# Engineering a nanobody against a plasmid stabilization system protein

The target is a plasmid stabilization system protein from Cyanophyceae.

Target sequence: MAKNIVFTPEAEDDSDQGYFWYESKKIGLGREFLTAVDACLQRISRNPRIYQTIYKDYRRAVVRRFPYSILYEETTTEVIVYAVFNSRQDPDKWRDRLQ

Starting nanobody (VHH), numbered sequentially along the chain: DVQLQESGGGLVQAGGSLRLSCAASGSIDGFYAVGWWRQAPGKEREFVARIRIFLGTLLADSVKGRFTISIDSAENTLALQMNRLKPEDTAVYYCFARDSRYYWGQGTQVTVSS

Folding the sequences together gives this model.
């Protein structure tokens, strides 16, 4: 019953930047970051309504271990990820990804 | 020092199929992303498909439903299965791999005749 996850190009770039930033700090840390993101995505895929809406039908999931959040929306057929952003350093980043 | 070598290109009639392969000197599973771009004569390089670690597969809209990208861990190769080929798919196809840097193959020609 898991829904497919689809990334916007901007969200793909977010995850790329996060990976390479953490990998630059410590070999292997970028992979740990993506593992945490993937675990969050698996929770969303199984239960898209597990996280509260923050604006209209958009929801914000919290990535464990890292100060990151995932902005997403459930549609009839899939889950669309609009951003993977550092919620501590750039808490309003998700607003740029709406509309 | 990563070396990528494409193979499987050639001439095929419209509606036909080809399978491209890309061999890597390092472990193909170890890259952040692996995939394919293509370039037709006189045109800009165009994204085709990629696989990212933990984040899955992306295909360009122009090839969705016709192309499939996969990794063969046992052969240590990246593959692009191309079905229902069209003349507009004619291009040089480049394998790429990415970690902290981009690595590119030399390209393999795919020509689709009408």
């Amino acid at each position: 019953m898991a829904k497919n996850i689809v990334f916007t190009p901007e969200a793909e770039d977010d995850s790329d930047q996060g990976y390479f930033w953490y990998e630059s700090k410590k070999i292997g840390l970028g992979r740990e970051f993506l593992t945490a993101v993937d675990a969050c995505l698996q929770r969303i895929s199984r239960n898209p309504r597990i996280y509260q809406t923050i604006y209209k039908d958009y929801r914000r999931a919290v990535v464990r271990r890292f100060p990151y959040s995932i902005l997403y929306e459930e549609t009839t057929t899939e889950v669309i990820v609009y951003a993977v952003f550092n919620s501590r350093q750039d808490p309003d980043k998700w607003r740029d990804r709406l509309q | 020092d990563v070396q990528l070598q494409e193979s499987g290109g050639g001439l095929v009639q419209a509606g036909g199929s080809l399978r491209l392969s890309c061999a890597a000197s390092g472990s193909i599973d170890g890259f952040y992303a692996v995939g394919w771009w293509r370039q037709a004569p006189g045109k800009e390089r165009e994204f085709v498909a990629r696989i990212r670690i933990f984040l899955g597969t992306l295909l360009a809209d122009s090839v969705k439903g016709r192309f499939t990208i996969s990794i063969d861990s046992a052969e240590n190769t990246l593959a692009l299965q191309m079905n229902r080929l069209k003349p507009e798919d004619t291009a040089v196809y480049y394998c790429f791999a990415r970690d902290s840097r981009y690595y590119w193959g030399q390209g393999t020609q795919v020509t689709v005749s009408s």

Every structure and binding effect described here is computed rather than measured.

Step 1. The starting nanobody is the first parent sequence, the design to beat. Y32V/R98K shrinks its CDR1 residue Tyr32 and replaces its CDR3 residue Arg98 with another cation. Neither has assignable contacts, because the parent has no reliably modelled binding position. The predicted annotation is affinity-reducing. The variant cannot be placed reliably either, so contacts offer no explanation.

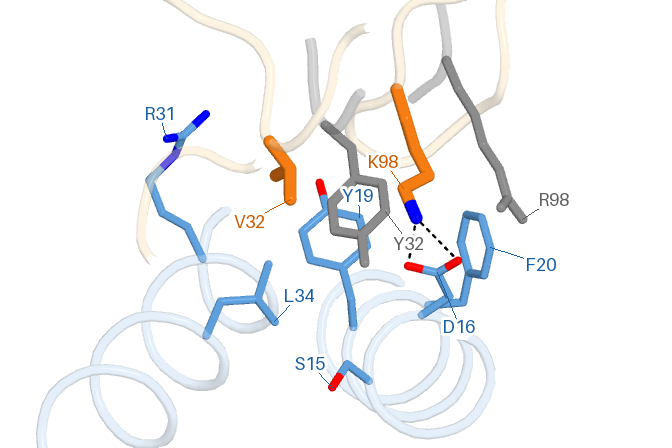
Y32V/R98K near target Asp16, Tyr19, Phe20 and Arg31, with old side chains in gray, new ones in orange and target residues in blue. The close-ups each come from a single predicted structure, whose polar contacts are dashed; only those that persist from model to model count as bonds in the text.

Step 2. Y32F/L55H removes the hydroxyl from binder Tyr32 and puts an imidazole in place of Leu55 in CDR2, again with no known contacts to go on. The variant is predicted to lose affinity for the target. Its placement remains uncertain, and the effects of the two swaps cannot be separated.

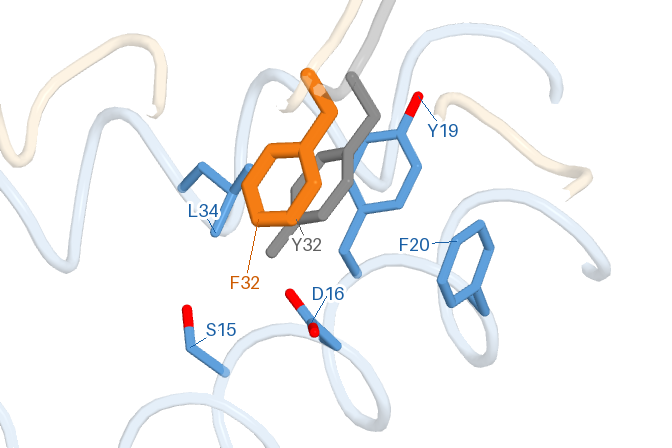
Y32F with target Ser15, Asp16, Tyr19, Phe20 and Leu34.

Step 3. Y32I/L55F revisits the same binder positions, making the first aliphatic and the second aromatic. Introducing the pair is expected to lower binding. Both new side chains are hydrophobic, but no dependable complex emerges to show what they might touch.

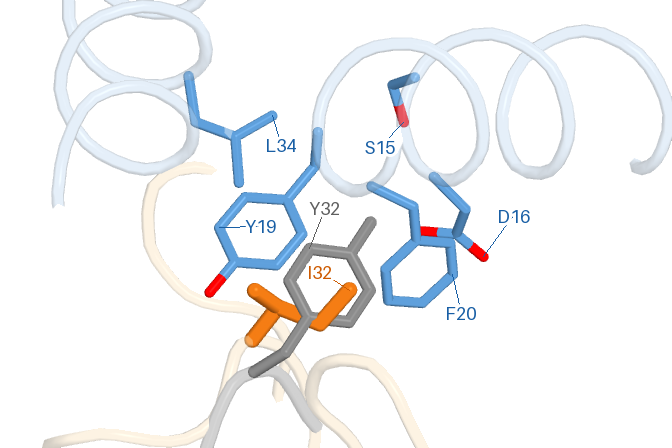
Y32I with target Ser15, Asp16, Tyr19, Phe20 and Leu34.

Step 4. L55I/R98G moves the branch point of binder Leu55 and removes the Arg98 side chain altogether. The computed annotation is affinity-reducing. Glycine drops a charge and loosens the backbone, though without a settled orientation neither change can be tied to the loss.

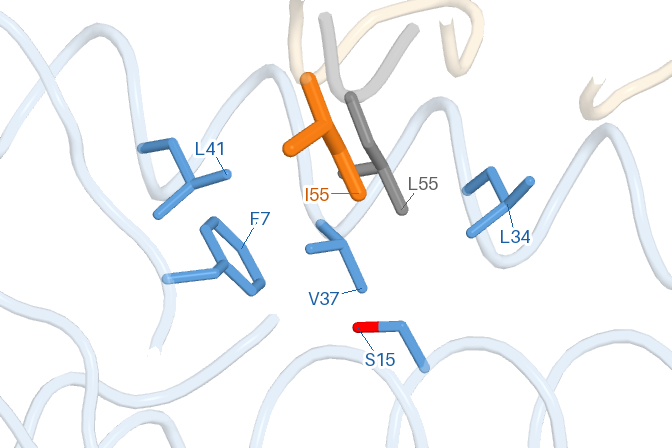
L55I with target Phe7, Ser15, Leu34, Val37 and Leu41.

Step 5. R52H/R98Q replaces binder Arg52 in CDR2 and Arg98 in CDR3, whose partners are undefined, with shorter polar residues. The variant is expected to lose affinity. It carries less positive charge and still has no clear way of docking.

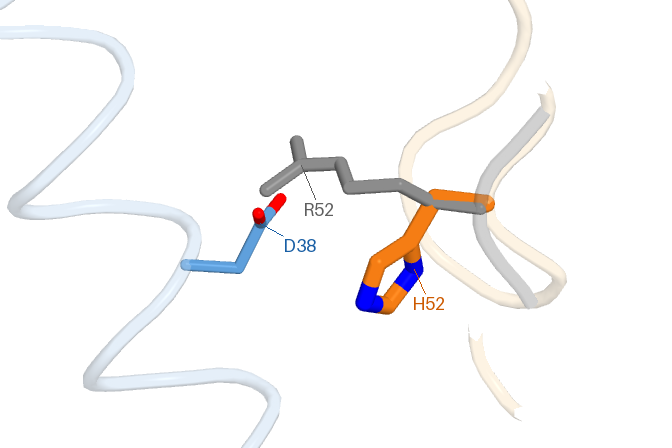
R52H with target Asp38, the old binder laid onto the new pose.

Step 6. I53Q exchanges the hydrocarbon side chain of Ile53, in the binder's CDR2, for a polar amide. Introducing it is predicted to lower binding. The loss belongs to this swap alone, suggesting a preference for a nonpolar residue, although no contacts can be assigned before or after.

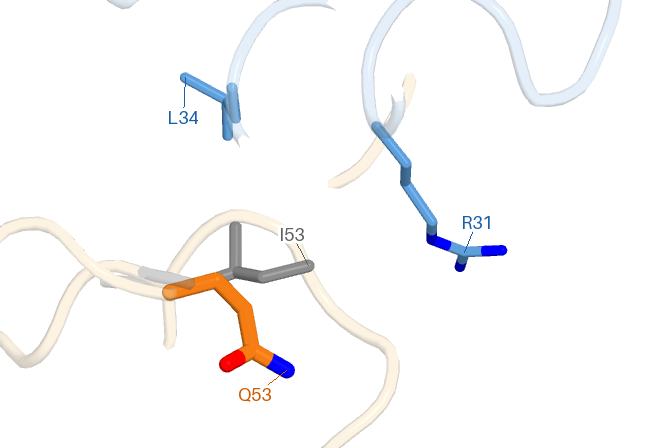
I53Q with target Arg31 and Leu34.

Step 7. Y32V/R52Y takes an aromatic ring out of the binder's CDR1 and adds one to CDR2 in place of a positive charge. The predicted annotation is affinity-reducing. The complex is again too uncertain to interpret, and the starting sequence remains the parent.

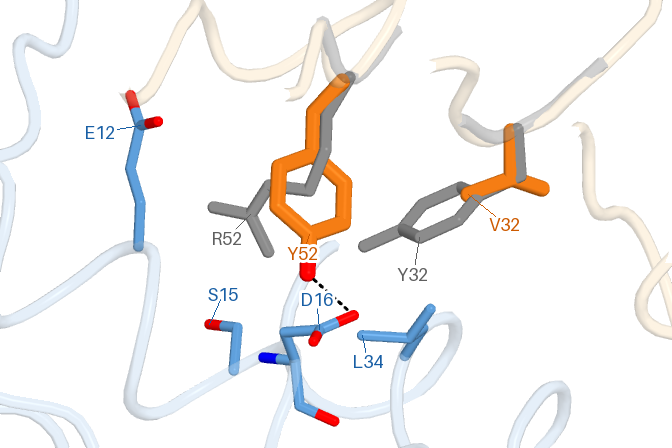
Y32V/R52Y with target Glu12, Ser15, Asp16 and Leu34, the old binder laid onto the new pose.

Step 8. L55H/R98Q makes binder Leu55 polar and Arg98 neutral; neither has established contacts in the parent. The variant is predicted to gain affinity and becomes the parent sequence. A credible complex now appears: His55 rests against target Phe7 and Glu12 and hydrogen-bonds to Ser15, while Gln98 lies against target Phe20. Histidine plausibly suits a site that is part aromatic and part polar, and glutamine may sit more easily than a cation beside a hydrophobic ring. Neither earns separate credit. Both appeared in losing variants in steps 2 and 5, which shows how accompanying swaps can change a result.

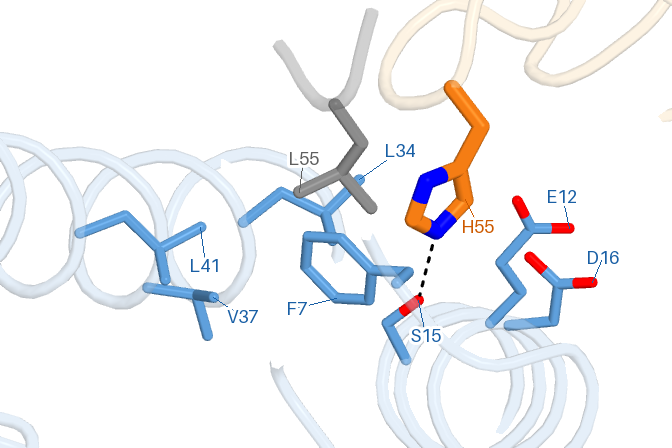
L55H with target Phe7, Glu12, Ser15 and neighboring residues.

Step 9. R52H/I53Q alters binder Arg52, which forms salt bridges with target Glu12 and Asp16, and Ile53, which nestles against target Arg31 and Leu34. Introducing the pair is predicted to lower binding sharply. The defined binding mode disappears. Histidine is short and mostly uncharged, and glutamine is polar, so charge pairing and hydrophobic contact may be lost together.

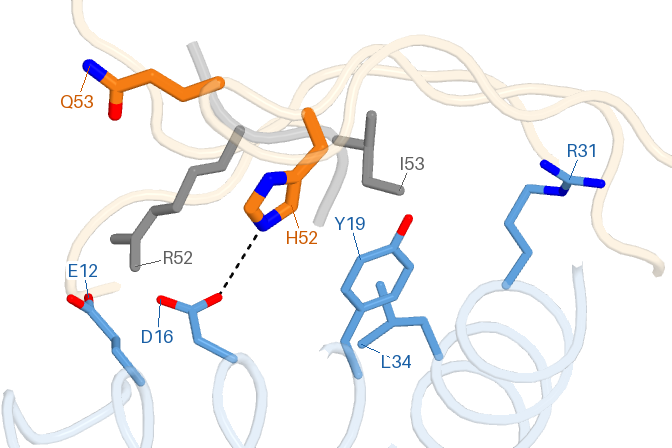
R52H/I53Q with target Glu12, Asp16, Tyr19, Arg31 and Leu34.

Step 10. Y32F/F54L changes two binder aromatics. Tyr32 hydrogen-bonds to target Asp16 and lies against that residue, Tyr19, Phe20 and Leu34; Phe54, in CDR2, contacts target Phe7, Leu34, Val37, Asp38 and Leu41. The computed annotation is affinity-reducing. The variant can no longer be positioned with confidence. Phenylalanine lacks tyrosine's hydrogen-bonding hydroxyl and leucine offers less surface than a ring, so either swap could contribute.

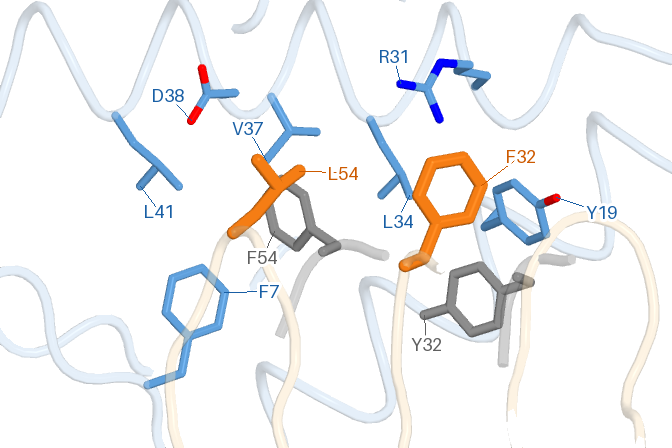
Y32F/F54L with target Phe7, Tyr19, Leu34, Val37, Asp38 and Leu41.

Step 11. G30R/L58K adds positive charge at binder Gly30 in CDR1, whose backbone hydrogen-bonds to target Arg31, and at Leu58 in CDR2, which has no persistent target contact. The variant is expected to gain affinity, and both swaps pass into the parent sequence. Arg30 only grazes target Arg31 in this model, and Lys58 finds no lasting partner, so contacts do not explain the gain. Longer-range attraction to the site's acidic residues is one possibility.

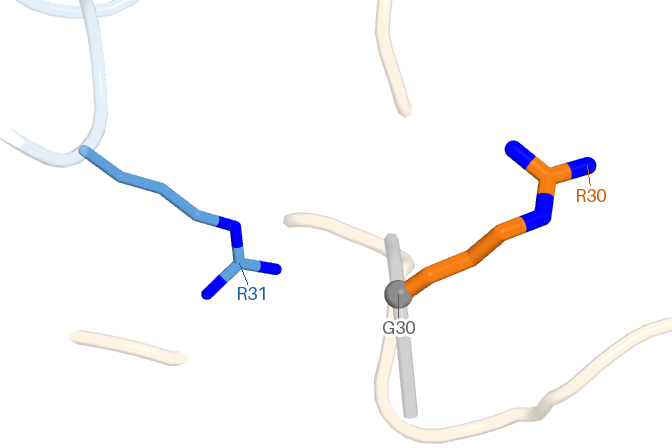
G30R with target Arg31.

Step 12. D99F puts a large hydrophobic ring in place of the binder's CDR3 residue Asp99, which just brushes target Phe20. Introducing it is predicted to lower binding. Phe99 reaches target Tyr19, Phe20, Glu23 and Ile27, but touches each only lightly. The ring probably buries too little surface to be useful: having more neighbors does not mean fitting more closely.

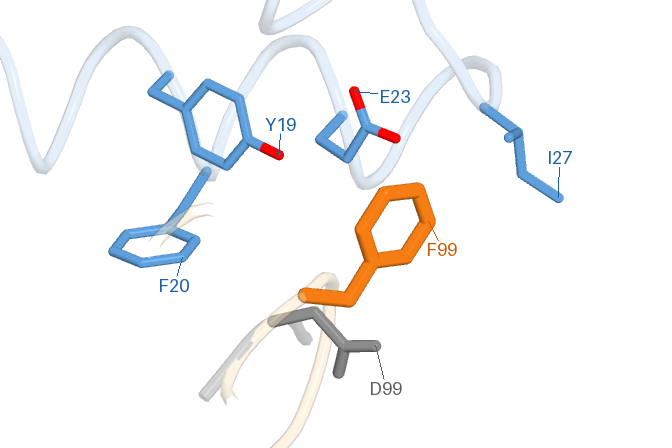
D99F with target Tyr19, Phe20, Glu23 and Ile27.

Step 13. D29Y replaces the binder's CDR1 residue Asp29, whose backbone hydrogen-bonds to target Arg31. The predicted annotation is strongly affinity-reducing. The nanobody loses its settled placement. Tyrosine has the same backbone groups, so the effect is presumably indirect: aspartate may help shape the loop, or its charge may complement the nearby target arginine.

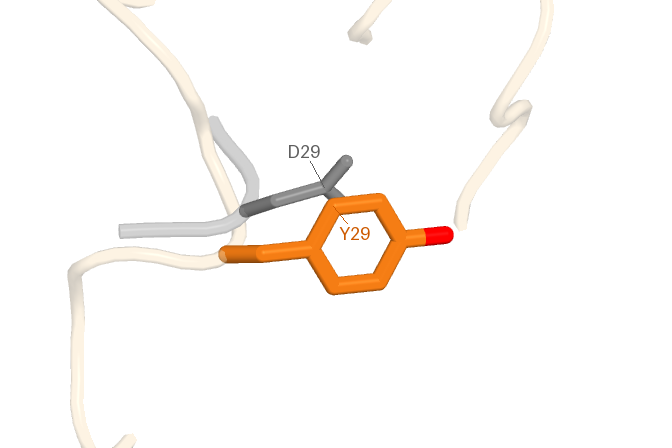
D29Y, with no target residue close enough to be drawn.

Step 14. I53R puts a long, charged side chain in place of binder Ile53, which in this parent contacts target Tyr19, Arg31 and Leu34. The variant is predicted to lose much of its affinity. No reliable complex remains. A cation beside target Arg31 and the nonpolar Leu34 is likely to be costly, and the earlier loss with glutamine also points to a need for hydrophobicity here.

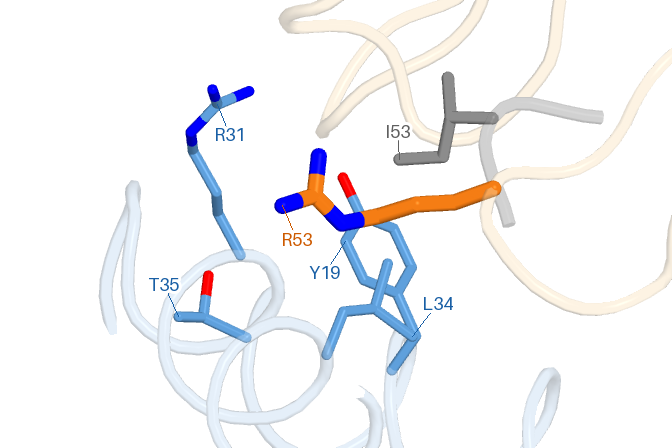
I53R with target Tyr19, Arg31, Leu34 and Thr35.

Step 15. R52Y substitutes an aromatic residue for binder Arg52, the salt-bridge partner of target Glu12 and Asp16. Introducing it is expected to lower binding greatly. The orientation becomes uncertain. Tyrosine can donate a hydrogen bond but cannot balance the acids' charge. Together with the losing variants that carry histidine here, this suggests that the site needs a long cation.

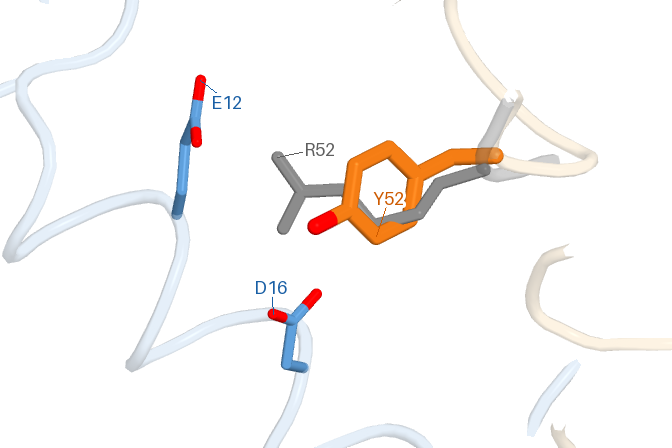
R52Y with target Glu12 and Asp16, the variant laid onto the earlier design's pose.

Step 16. S100L enlarges the binder's CDR3 residue Ser100, which makes only glancing contact with target Phe20. The computed annotation is strongly affinity-enhancing, and the swap joins the parent sequence. Leu100 settles against target Glu23 and Ser24. Even polar residues present carbon atoms to lean on, and leucine probably covers helix surface that serine cannot reach. Unlike the ring tried at neighboring position 99, this added bulk makes close contact.

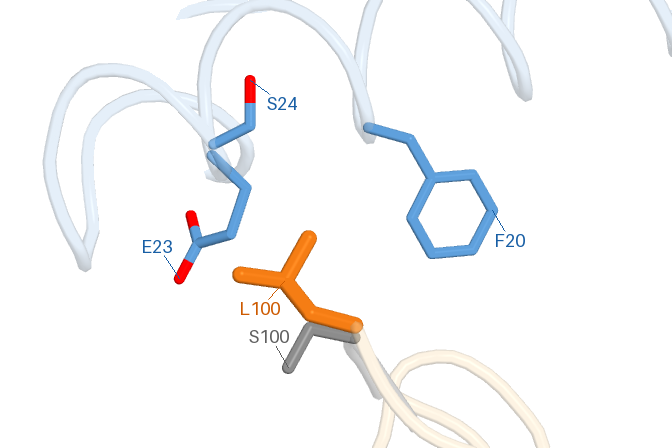
S100L with target Phe20, Glu23 and Ser24.

Step 17. Y32V shortens binder Tyr32, which still hydrogen-bonds to target Asp16 and lies against it, Tyr19, Phe20 and Leu34. The variant is predicted to lose affinity by a wide margin. It has no trustworthy binding geometry. Valine supplies neither the broad ring nor the hydroxyl. Both may matter, since variants with phenylalanine or isoleucine here also lose, although those carry other swaps.

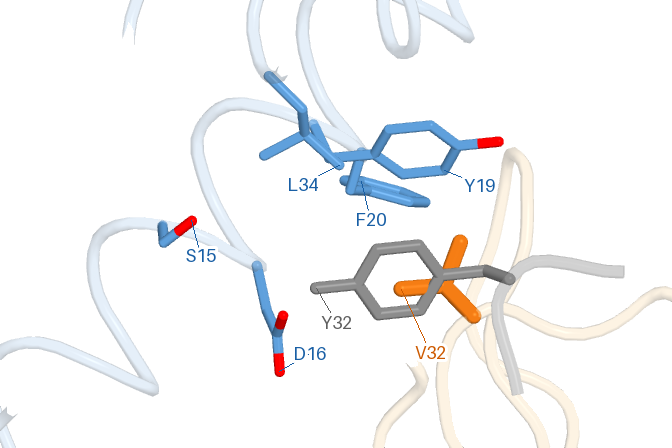
Y32V with target Ser15, Asp16, Tyr19, Phe20 and Leu34.

Step 18. I53L replaces binder Ile53, seated against target Arg31 and Leu34, with its isomer. Introducing it is predicted to lower binding. Leu53 keeps those partners and also reaches target Tyr19, so the contacts alone do not account for the loss. Hydrophobicity may be enough to preserve the complex, while isoleucine's branch near the backbone may give a better fit or a steadier loop.

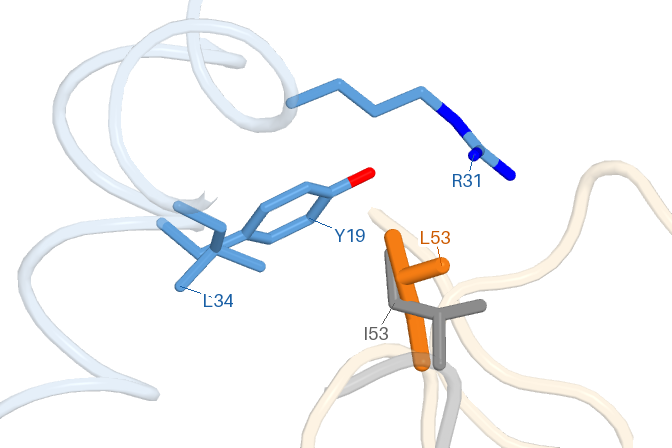
I53L with target Tyr19, Arg31 and Leu34.

Step 19. F54L removes the ring of binder Phe54, which sits among target Phe7, Leu34, Val37, Asp38 and Leu41. The predicted annotation is affinity-reducing. Leu54 misses target Leu34 but keeps the other partners. Elsewhere, binder Leu100 gains contact with target Phe20, and binder Arg30 loses a backbone hydrogen bond to target Arg31 seen in the current parent. The smaller side chain probably underfills the hydrophobic patch and lets the nanobody shift.

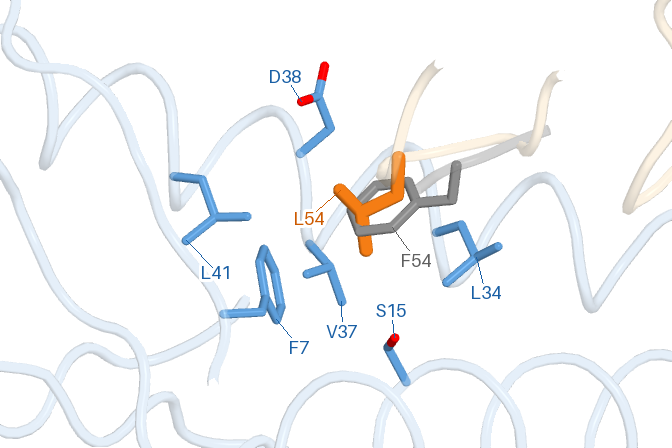
F54L with target Phe7, Leu34, Val37, Asp38 and Leu41.

The best design overall is the parent sequence from step 16, carrying G30R/L55H/L58K/R98Q/S100L. It is predicted to bind far better than the starting nanobody, with moderate confidence in the modelled interface.

Final sequence: DVQLQESGGGLVQAGGSLRLSCAASGSIDRFYAVGWWRQAPGKEREFVARIRIFHGTKLADSVKGRFTISIDSAENTLALQMNRLKPEDTAVYYCFAQDLRYYWGQGTQVTVSS

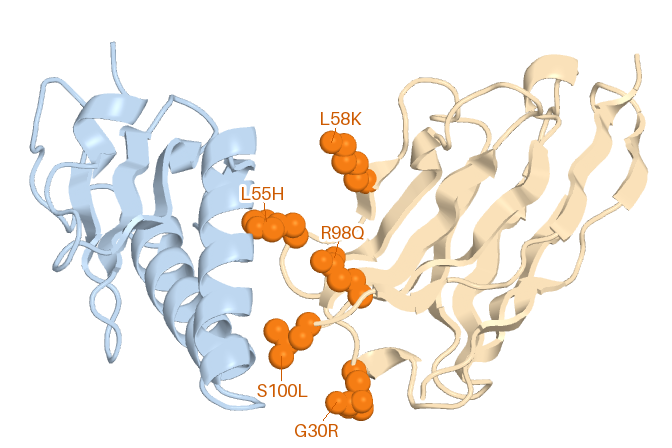
The whole final complex, with the target in pale blue, the binder in pale orange and the side chains that differ from the start as orange spheres.

On this largely helical site, the predictions favor a binder that combines close hydrophobic fit with well-placed polar groups. Binder position 32 is best served by tyrosine, which spans target Tyr19, Phe20 and Leu34 and hydrogen-bonds to Asp16. Position 52 favors arginine, opposite target Glu12 and Asp16. Position 53 favors isoleucine against target Arg31 and Leu34, and position 54 a phenylalanine ring on the patch formed by target Phe7, Leu34, Val37 and Leu41.

Around this core, the predictions favor leucine at binder position 100, against target Glu23 and Ser24, and aspartate at 29, where the CDR1 backbone meets target Arg31. Binder His55, hydrogen-bonded to target Ser15, and Gln98, against target Phe20, are supported only as a pair, as are binder Arg30 and Lys58. The changes the predictions disfavor are shrinking the aromatics at binder positions 32 and 54, removing the charge at 52, putting a polar residue or even leucine at 53, and placing bulky rings at 29 or 99.